# Mutations in a minibinder against a Mov34/MPN/PAD-1 family protein from Bacilli

Target sequence: MIKFSCDNIVIEVREEVIKIFEHYRQGLSSSPEAGGVLLGKRLKNGNIIITDVTIPQIEDTQKRYFFKKNREIHQQLSDEKWLESNKFSIVLGEWHTHPEAIPTPSSVDKKSWKLNVSKQHDSRVYVFIIVGLSELRMWLLSKKSDIRQAAKL

Starting binder: MTLDREKLKQFTPSQQALAIKAFKWIRDNNGTIRSFEDAMMDELSLEQLEFLAENMEELREIFGI

A model of the two together, with the target as the first chain:
């Protein structure tokens, strides 16, 4: 597993999720961006455990430099995983890949993340992961905060 | 760099206008589609930014970059 921290919040990414990210890395010149939803648990102390993800669906838009999930399909997948987990596994944020070694969010990413969080019914922290060729990087965002990069532990 | 106006016609009029704005900015600033997006992030809608990102490879061809 890999751990990140930001503002006294520890975020753990389980090994099974890391294996999925490795599968979707854009290692070939033709590899499209991939992505989905992050799933897992919020702990009472505010820490977060990412235990599962949704993965690209045929209805998604996947281009070399662009990924946009089909919202309805990924919501259905998230609901199914929530029920299968006896309601423990909830939506925590989003992930996608970039074709560069050290990923940075694009203007599209930042604006999309802010819009996503603004539509949430709560003020909780949401997690955004970009998987680059060499590094996995993570950002946090809530209605009450700007986008902040988490440090890998 | 040169603008392929014939290929540009595949887009809607509003998308063509945005693409032309991007082309002029990139030419004048020795930039990229990504640096144009960054410079215009607060002035463009998410839909406009998504158009640029989704069509980046085609737009690079249309712009000759």
């Amino acid at each position: 597993m890999i751990k990140f921290s930001c503002d006294n919040i520890v975020i753990e990414v389980r090994e099974e999720v890391i294996k999925i990210f490795e599968h979707y890395r854009q290692g070939l010149s033709s590899s499209p961006e991939a992505g989905g939803v992050l799933l897992g648990k919020r702990l009472k102390n505010g820490n977060i455990i990412i235990t599962d993800v949704t993965i690209p669906q045929i209805e998604d838009t996947q281009k070399r430099y662009f990924f946009k999930k089909n919202r309805e399909i990924h919501q259905q997948l998230s609901d199914e995983k929530w029920l299968e987990s006896n309601k423990f596994s909830i939506v925590l944020g989003e992930w996608h890949t970039h074709p560069e070694a050290i990923p940075t969010p694009s203007s599209v990413d930042k604006k999309s993340w802010k819009l996503n969080v603004s539509k949430q019914h709560d003020s909780r922290v949401y997690v955004f992961i970009i998987v680059g060729l060499s590094e996995l990087r993570m950002w946090l965002l809530s209605k009450k905060s700007d986008i902040r990069q988490a440090a890998k532990l | 760099m040169t603008l392929d106006r014939e290929k540009l016609k595949q887009f809607t009029p509003s998308q063509q206008a945005l693409a032309i704005k991007a082309f002029k900015w990139i030419r004048d600033n020795n930039g990229t589609i990504r640096s144009f997006e960054d410079a215009m992030m607060d002035e463009l809608s998410l839909e406009q930014l998504e158009f640029l990102a989704e069509n980046m490879e085609e737009l690079r061809e249309i712009f000759g970059i």

The site on this Mov34/MPN/PAD-1 family protein had two parts. Target strands supplied Thr61, Lys63, Phe66 and Lys68, with Tyr65 in a loop, while a helical patch supplied Ser107, Val108, Lys110, Lys111, Ser112, Lys114 and Leu115. Helix 3 of the 65-residue binder lay against the helical patch, and helix 4 spanned both parts.

All structures and changes in binding were computed, not measured. Each mutant was made from, and compared with, the best design so far, called the baseline.

## Ile20Leu

Ile20, in binder helix 2, had no steady contact with the target. The model returned essentially unaltered binding for Ile20Leu, and the baseline stood. Leucine made no lasting contact either, as might be expected of a conservative swap outside the interface.

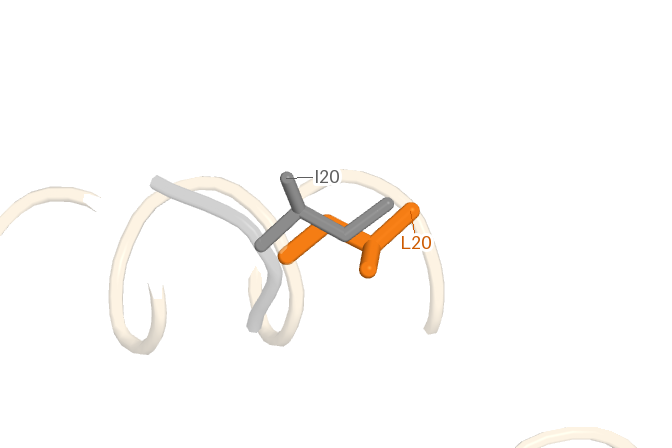
Ile20Leu, with the old side chain gray and the new one orange; target residues, blue in these close-ups, are too distant to appear. Only one of the repeated predictions is pictured each time, with dashes for its possible hydrogen bonds; the discussion ignores those that don't recur across predictions.

## Leu46Gly + Leu49Met + Glu50Asp + Glu54Phe

All four positions lay in helix 4. Leu46 rested on target Lys111 and Ser112, and Leu49 on Lys111. Glu50 met target Phe66 and formed a salt bridge with Lys68, while Glu54 lay against target Thr61, Lys63 and Phe66.

With these mutations included, the binder was predicted to fall far short of the baseline, and it could not be placed reliably. Glycine may have loosened the helix, and the shorter aspartate may have missed target Lys68, but neither effect was isolated.

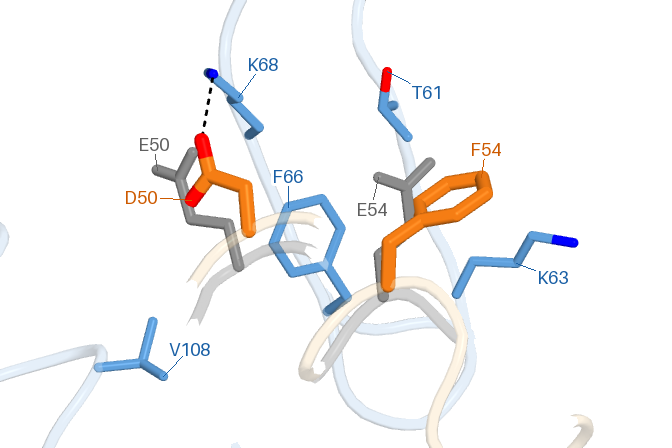
Glu54Phe and Glu50Asp with target Thr61, Lys63, Phe66 and Lys68.

## Arg34Leu + Leu46Val + Glu54Arg + Arg60Met

Arg34 in helix 3 and Arg60 in helix 4 only grazed target Tyr65, whereas Leu46 and Glu54 sat on the helical patch and strands, respectively. Predicted binding showed a large loss relative to the baseline, with no dependable pose. Arginine at 54 could have been repelled by target Lys63, and valine suits a helix less well than leucine.

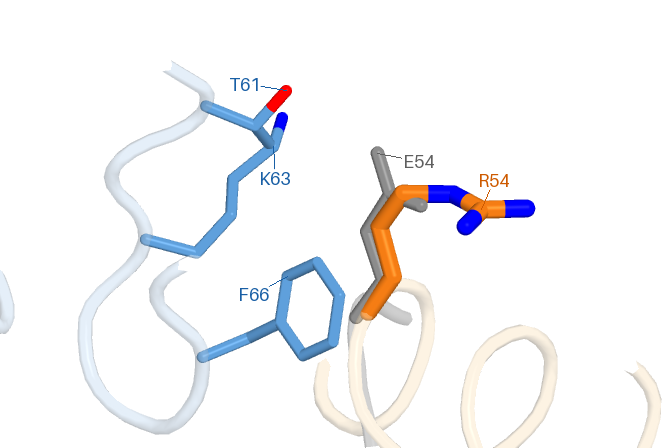
Glu54Arg with target Thr61, Lys63 and Phe66.

## Glu37Leu + Leu49Lys + Ala53Ile + Glu54Met

Glu37 in helix 3 brushed target Ser107. In helix 4, Leu49 met target Lys111, and Ala53 and Glu54 both touched target Phe66. Model output indicated severely impaired binding and left the binder's position uncertain. Plausible causes included a new positive charge beside target Lys111 and a branched side chain crowding Phe66.

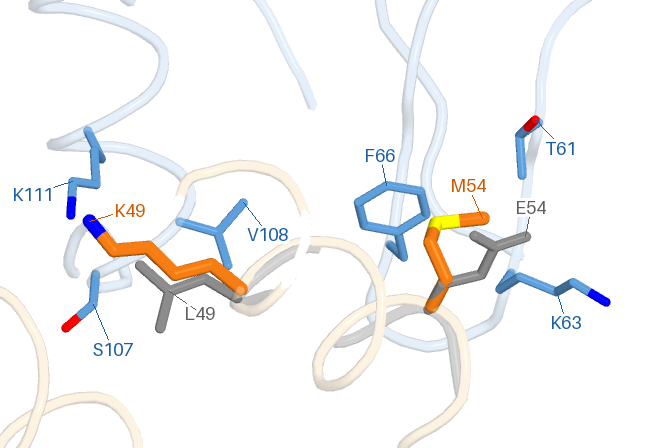
Glu54Met and Leu49Lys laid onto the baseline pose, with target Lys63, Phe66 and Lys111.

## Arg34Leu + Glu37Asn + Ala53Leu + Glu54Arg

Arg34 and Glu37 made glancing contact with target Tyr65 and Ser107, respectively, while Ala53 and Glu54 shared target Phe66. Carrying this set, the binder was expected to underperform the baseline by a wide margin. No convincing complex emerged, so extra bulk at 53 and charge reversal at 54 remained only suspects.

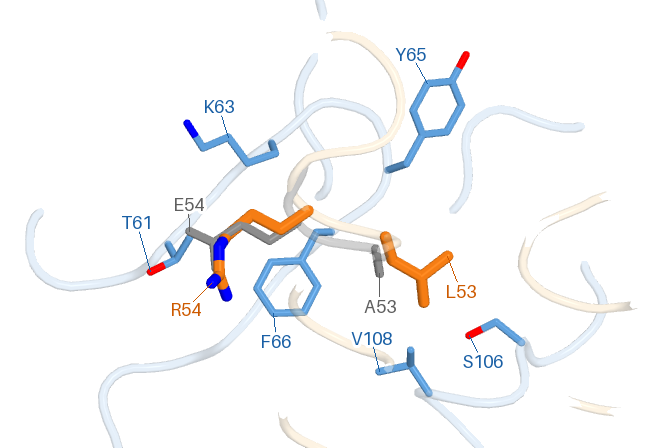
Glu54Arg and Ala53Leu laid onto the baseline pose, with target Lys63, Tyr65, Phe66 and Val108.

## Glu54Ile

This mutant changed only Glu54, which lay across target Thr61, Lys63 and Phe66. The computed result was a loss of binding relative to the baseline. Isoleucine kept target Lys63 and Phe66 but no longer reached Thr61. A short, branched side chain probably covered this surface less well, and it offered no charge to complement the lysine.

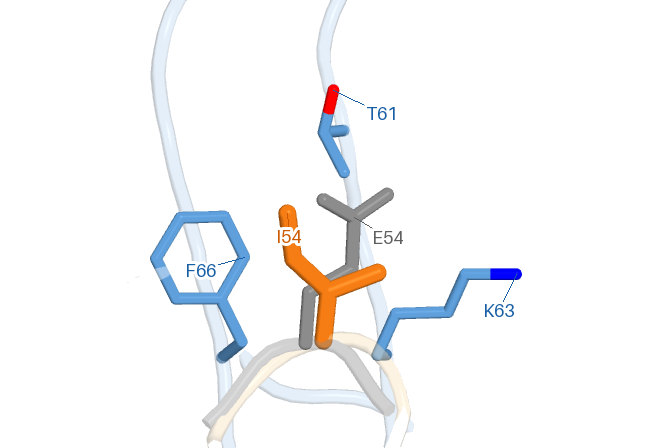
Glu54Ile with target Thr61, Lys63 and Phe66.

## Met41Tyr

Met41, in helix 3, rested against target Ser107 and made a backbone hydrogen bond to Lys111. The model reported improved binding, and Met41Tyr entered the baseline. Tyrosine preserved both contacts and added packing against target Lys111. A lysine carries a long hydrocarbon stem beneath its charge, which likely gave the flat ring a surface to lie on.

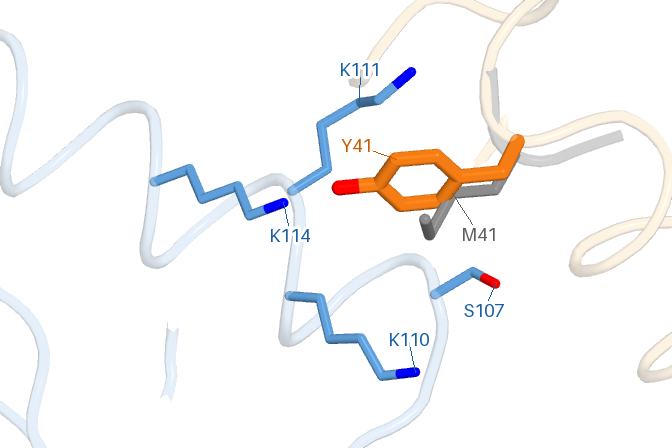
Met41Tyr with target Ser107, Lys110, Lys111 and Lys114.

## Ala53Gln

Ala53 presented its methyl group to target Phe66. With glutamine there, the binder was predicted to trail the baseline. Gln53 touched target Val108 as well as Phe66, and binder Glu54 gained a salt bridge to target Lys63, but binder Glu57 lost its packing against target Arg64. The larger residue may have shifted helix 4 at a cost that the added contacts did not repay.

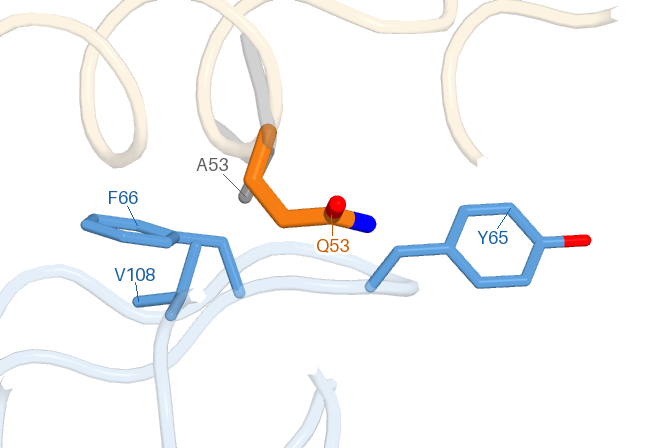
Ala53Gln with target Tyr65, Phe66 and Val108.

## Arg34Lys + Met40Asn + Tyr41Ile + Glu54Ala

In helix 3, Arg34 skimmed target Tyr65 and Ser106, Met40 had no regular partner, and Tyr41 covered target Ser107 and Lys111. Glu54 lay on the strands. Modelled binding dropped far below the baseline, and the pose was unresolved. Removing the ring at 41 while truncating 54 may have weakened both halves of the interface at once.

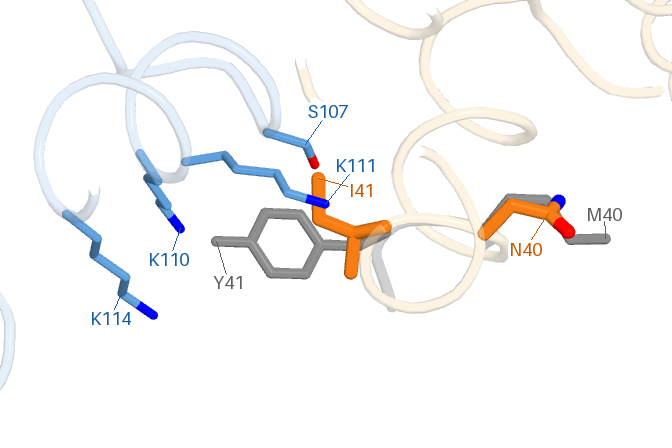
Tyr41Ile and Met40Asn with target Ser107, Lys110, Lys111 and Lys114.

## Lys7Arg

Lys7, in helix 1, sat outside the interface. Computed binding was about the same with Lys7Arg, which was not kept. Arginine retained the charge and likewise found no steady partner on the target.

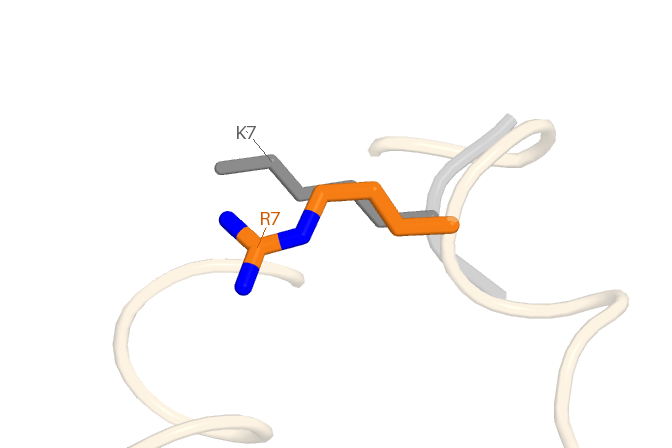
Lys7Arg, with no target residue near enough to draw.

## Thr12Ser + Lys24Glu + Asp38Glu + Tyr41Phe

Thr12 in a loop and Lys24 in helix 2 made no persistent target contact. In helix 3, Asp38 hydrogen-bonded to target Ser107, and Tyr41 lay against target Ser107 and Lys111. With these mutations, the binder was predicted to outbind the baseline, and all four were carried forward.

Phe41 kept the tyrosine's contacts, including the backbone hydrogen bond, and also reached target Lys110. Glu38 gave up the hydrogen bond and merely brushed target Ser107, while Ser12 and Glu24 stayed off the interface. Broader packing by the ring was a plausible source of the gain, although no mutant isolated it.

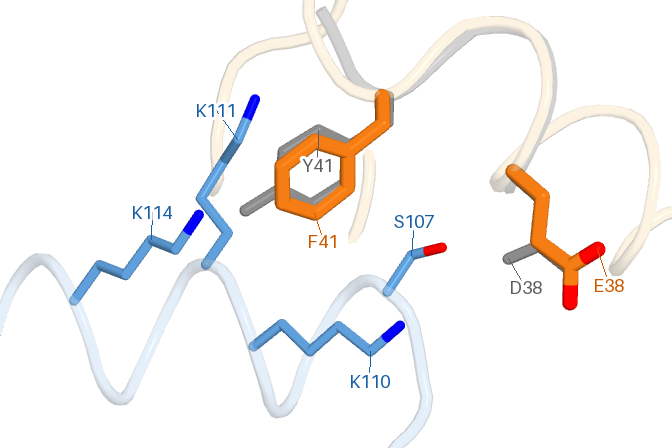
Tyr41Phe and Asp38Glu with target Ser107, Lys110, Lys111 and Lys114.

## Glu38Gln + Leu44Asn + Leu49Ala + Glu54Asp

Glu38 grazed target Ser107, and loop residue Leu44 made a backbone hydrogen bond to target Lys111. Leu49 now met target Ser107, Val108 and Lys111, while Glu54 touched target Phe66 and formed a salt bridge with Lys63. The prediction was a steep loss of binding, without a trustworthy pose. The shortened side chains at 49 and 54 may have failed to reach their partners.

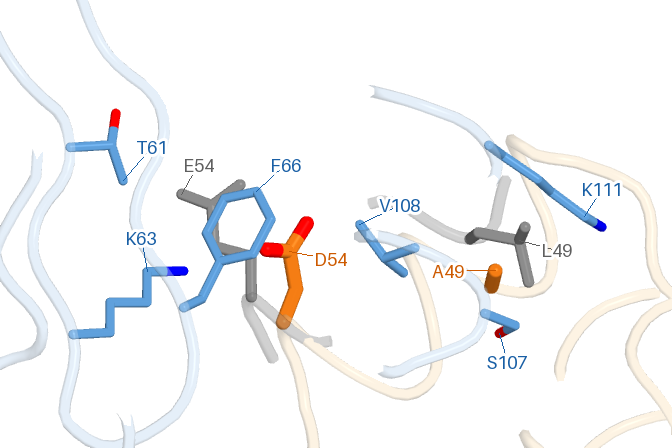
Glu54Asp and Leu49Ala with target Lys63, Phe66, Ser107, Val108 and Lys111.

## Glu37Gln

Glu37 sat at the rim, in faint contact with target Ser107. The model indicated impaired binding for Glu37Gln. Glutamine lightly touched target Ser107 and Val108, which did not explain the loss. Removing a negative charge near a lysine-rich patch was one possible cause.

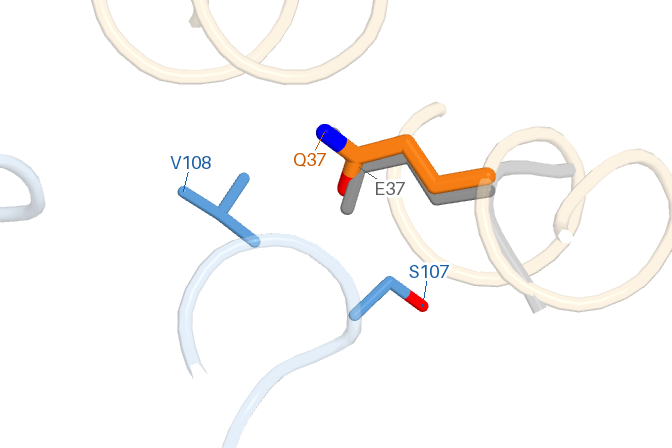
Glu37Gln with target Ser107 and Val108.

## Asn30Gly + Glu37Gln + Glu38Asp + Phe41Asp

Asn30 lay in a loop off the interface, Glu37 and Glu38 skimmed target Ser107, and Phe41 covered target Ser107, Lys110 and Lys111. This combination was expected to bind far more weakly than the baseline.

Asp38 restored the hydrogen bond to target Ser107. Asp41 kept its backbone bond and formed a salt bridge with target Lys111, but lost the packing against both lysines. Elsewhere, binder Arg34 picked up target Ser106, and binder Leu46 traded target Ser112 for Val108. The polar gains apparently could not replace the ring, though Glu37Gln may also have contributed to the loss.

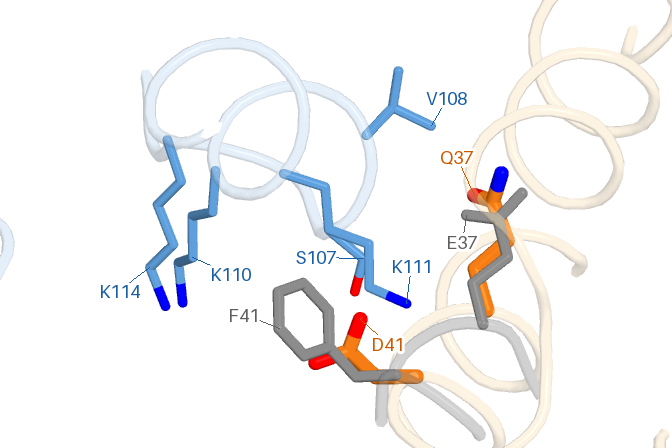
Phe41Asp and Glu37Gln with target Ser107, Val108, Lys110 and Lys111.

## Glu37Leu + Glu38Asp + Phe41Glu + Glu54Ser

Glu37 and Glu38 bordered target Ser107, Phe41 lay on the helical patch, and Glu54 paired with target Lys63. Computed binding came out far below the baseline, and no reliable arrangement was found. Losing the ring together with the reach and charge at 54 probably took too much from the interface.

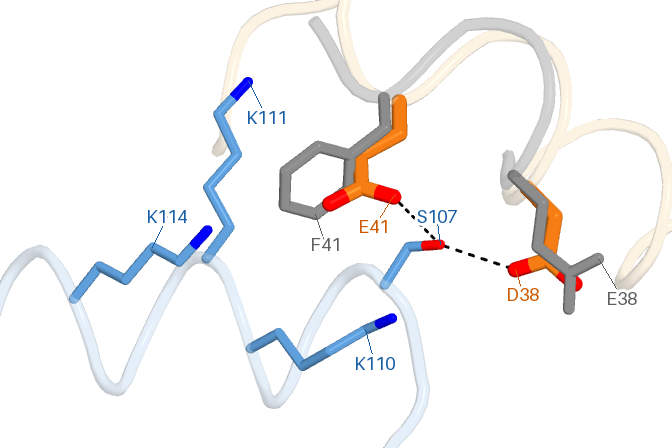
Phe41Glu and Glu38Asp with target Ser107, Lys110, Lys111 and Lys114.

## Glu37His + Phe41Trp + Asp42Leu + Glu57Trp

On either side of Phe41 in helix 3, Glu37 brushed target Ser107 and Asp42 brushed target Lys111. Glu57, in helix 4, rested on target Arg64 and Tyr65. Model output showed greatly impaired binding and an uncertain pose. The tryptophans may have been too bulky, or removing three acidic residues may have reduced attraction to this basic site.

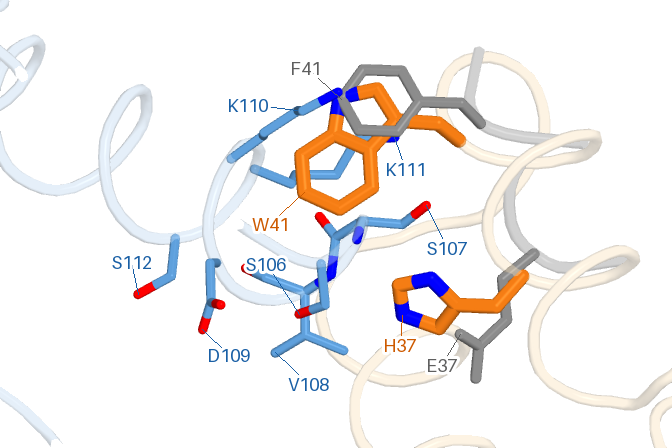
Phe41Trp and Glu37His laid onto the baseline pose, with target Ser107, Val108, Lys110 and Lys111.

## Asn30Gly

Loop residue Asn30 had no lasting target contact. With glycine there, the binder was predicted to track the baseline closely, and the mutation was not retained. Gly30 also stayed off the interface, suggesting that the earlier loss in the mutant containing it came from the helix 3 mutations.

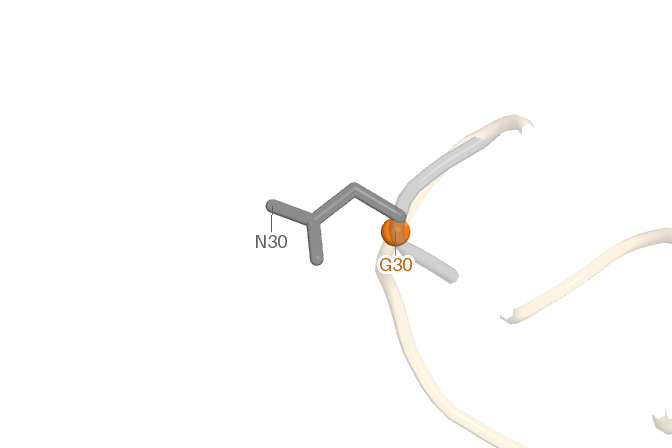
Asn30Gly, with no target residue close enough to show.

## Arg5Lys + Glu37Gln + Gln48Glu + Glu54Tyr

Arg5 in helix 1 and Gln48 in helix 4 had no steady target partners, and Glu37 grazed target Ser107. Glu54 lay against target Lys63 and Phe66, forming a salt bridge with the former. Predicted binding showed a gain over the baseline, and all four mutations were kept.

Tyr54 gave up the salt bridge but spanned target Thr61, Lys63 and Phe66 and made a backbone hydrogen bond to Lys63. Gln37 skimmed target Ser107 and Val108, Lys5 and Glu48 remained off the interface, and binder Glu57 lost its packing against target Tyr65. Because Glu37Gln alone had been unfavorable, tyrosine was the likeliest contributor, but it was not tested separately, and the charge of Glu48 could have helped.

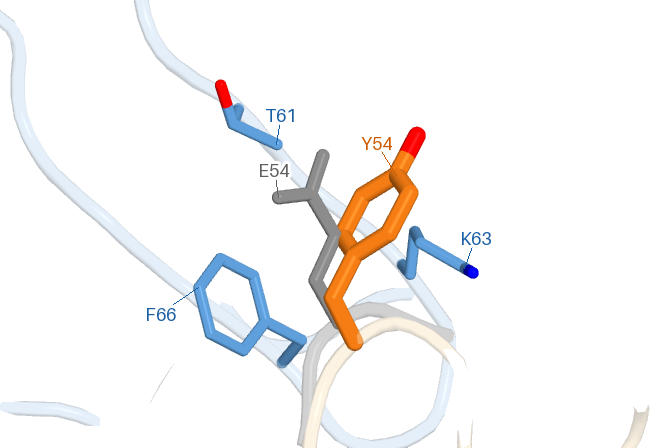
Glu54Tyr with target Thr61, Lys63 and Phe66.

## The final design

The best design was this last mutant: MTLDKEKLKQFSPSQQALAIKAFEWIRDNNGTIRSFQEAMFDELSLEELEFLAYNMEELREIFGI

It carried Arg5Lys + Thr12Ser + Lys24Glu + Glu37Gln + Asp38Glu + Met41Phe + Gln48Glu + Glu54Tyr. Its interface was modelled with confidence, and it was predicted to bind far better than the starting binder.

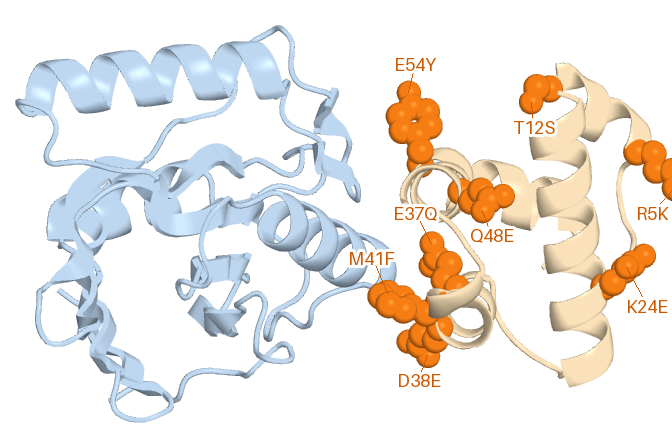
The final complex, with the target pale blue, the binder pale orange and side chains that differ from the start as orange spheres.

## What the target wants from a binder

The predictions favored an aromatic residue on each half of the site. At binder position 41, tyrosine or phenylalanine lay against target Ser107 and Lys111, with phenylalanine also reaching Lys110. At 54, tyrosine covered target Thr61, Lys63 and Phe66. Only Met41Tyr showed its benefit in isolation, and a ring was no guarantee: Trp41 and Phe54 each appeared in a combination that fared badly.

Around these anchors, the favored designs kept Leu46 and Leu49 against target Lys111, the backbone hydrogen bonds from 41 and 44 to that same lysine, Glu50 paired with target Lys68, and a small Ala53 against target Phe66.

The predictions argued against isoleucine at 54, enlarging Ala53, and Glu37Gln on its own. Less directly, since the evidence came from combinations, they disfavored acidic or branched residues at 41, short or positive residues at 54, and replacing the helix 4 interface leucines. Single swaps away from the interface made little predicted difference, and an added salt bridge did not ensure a gain when packing was lost.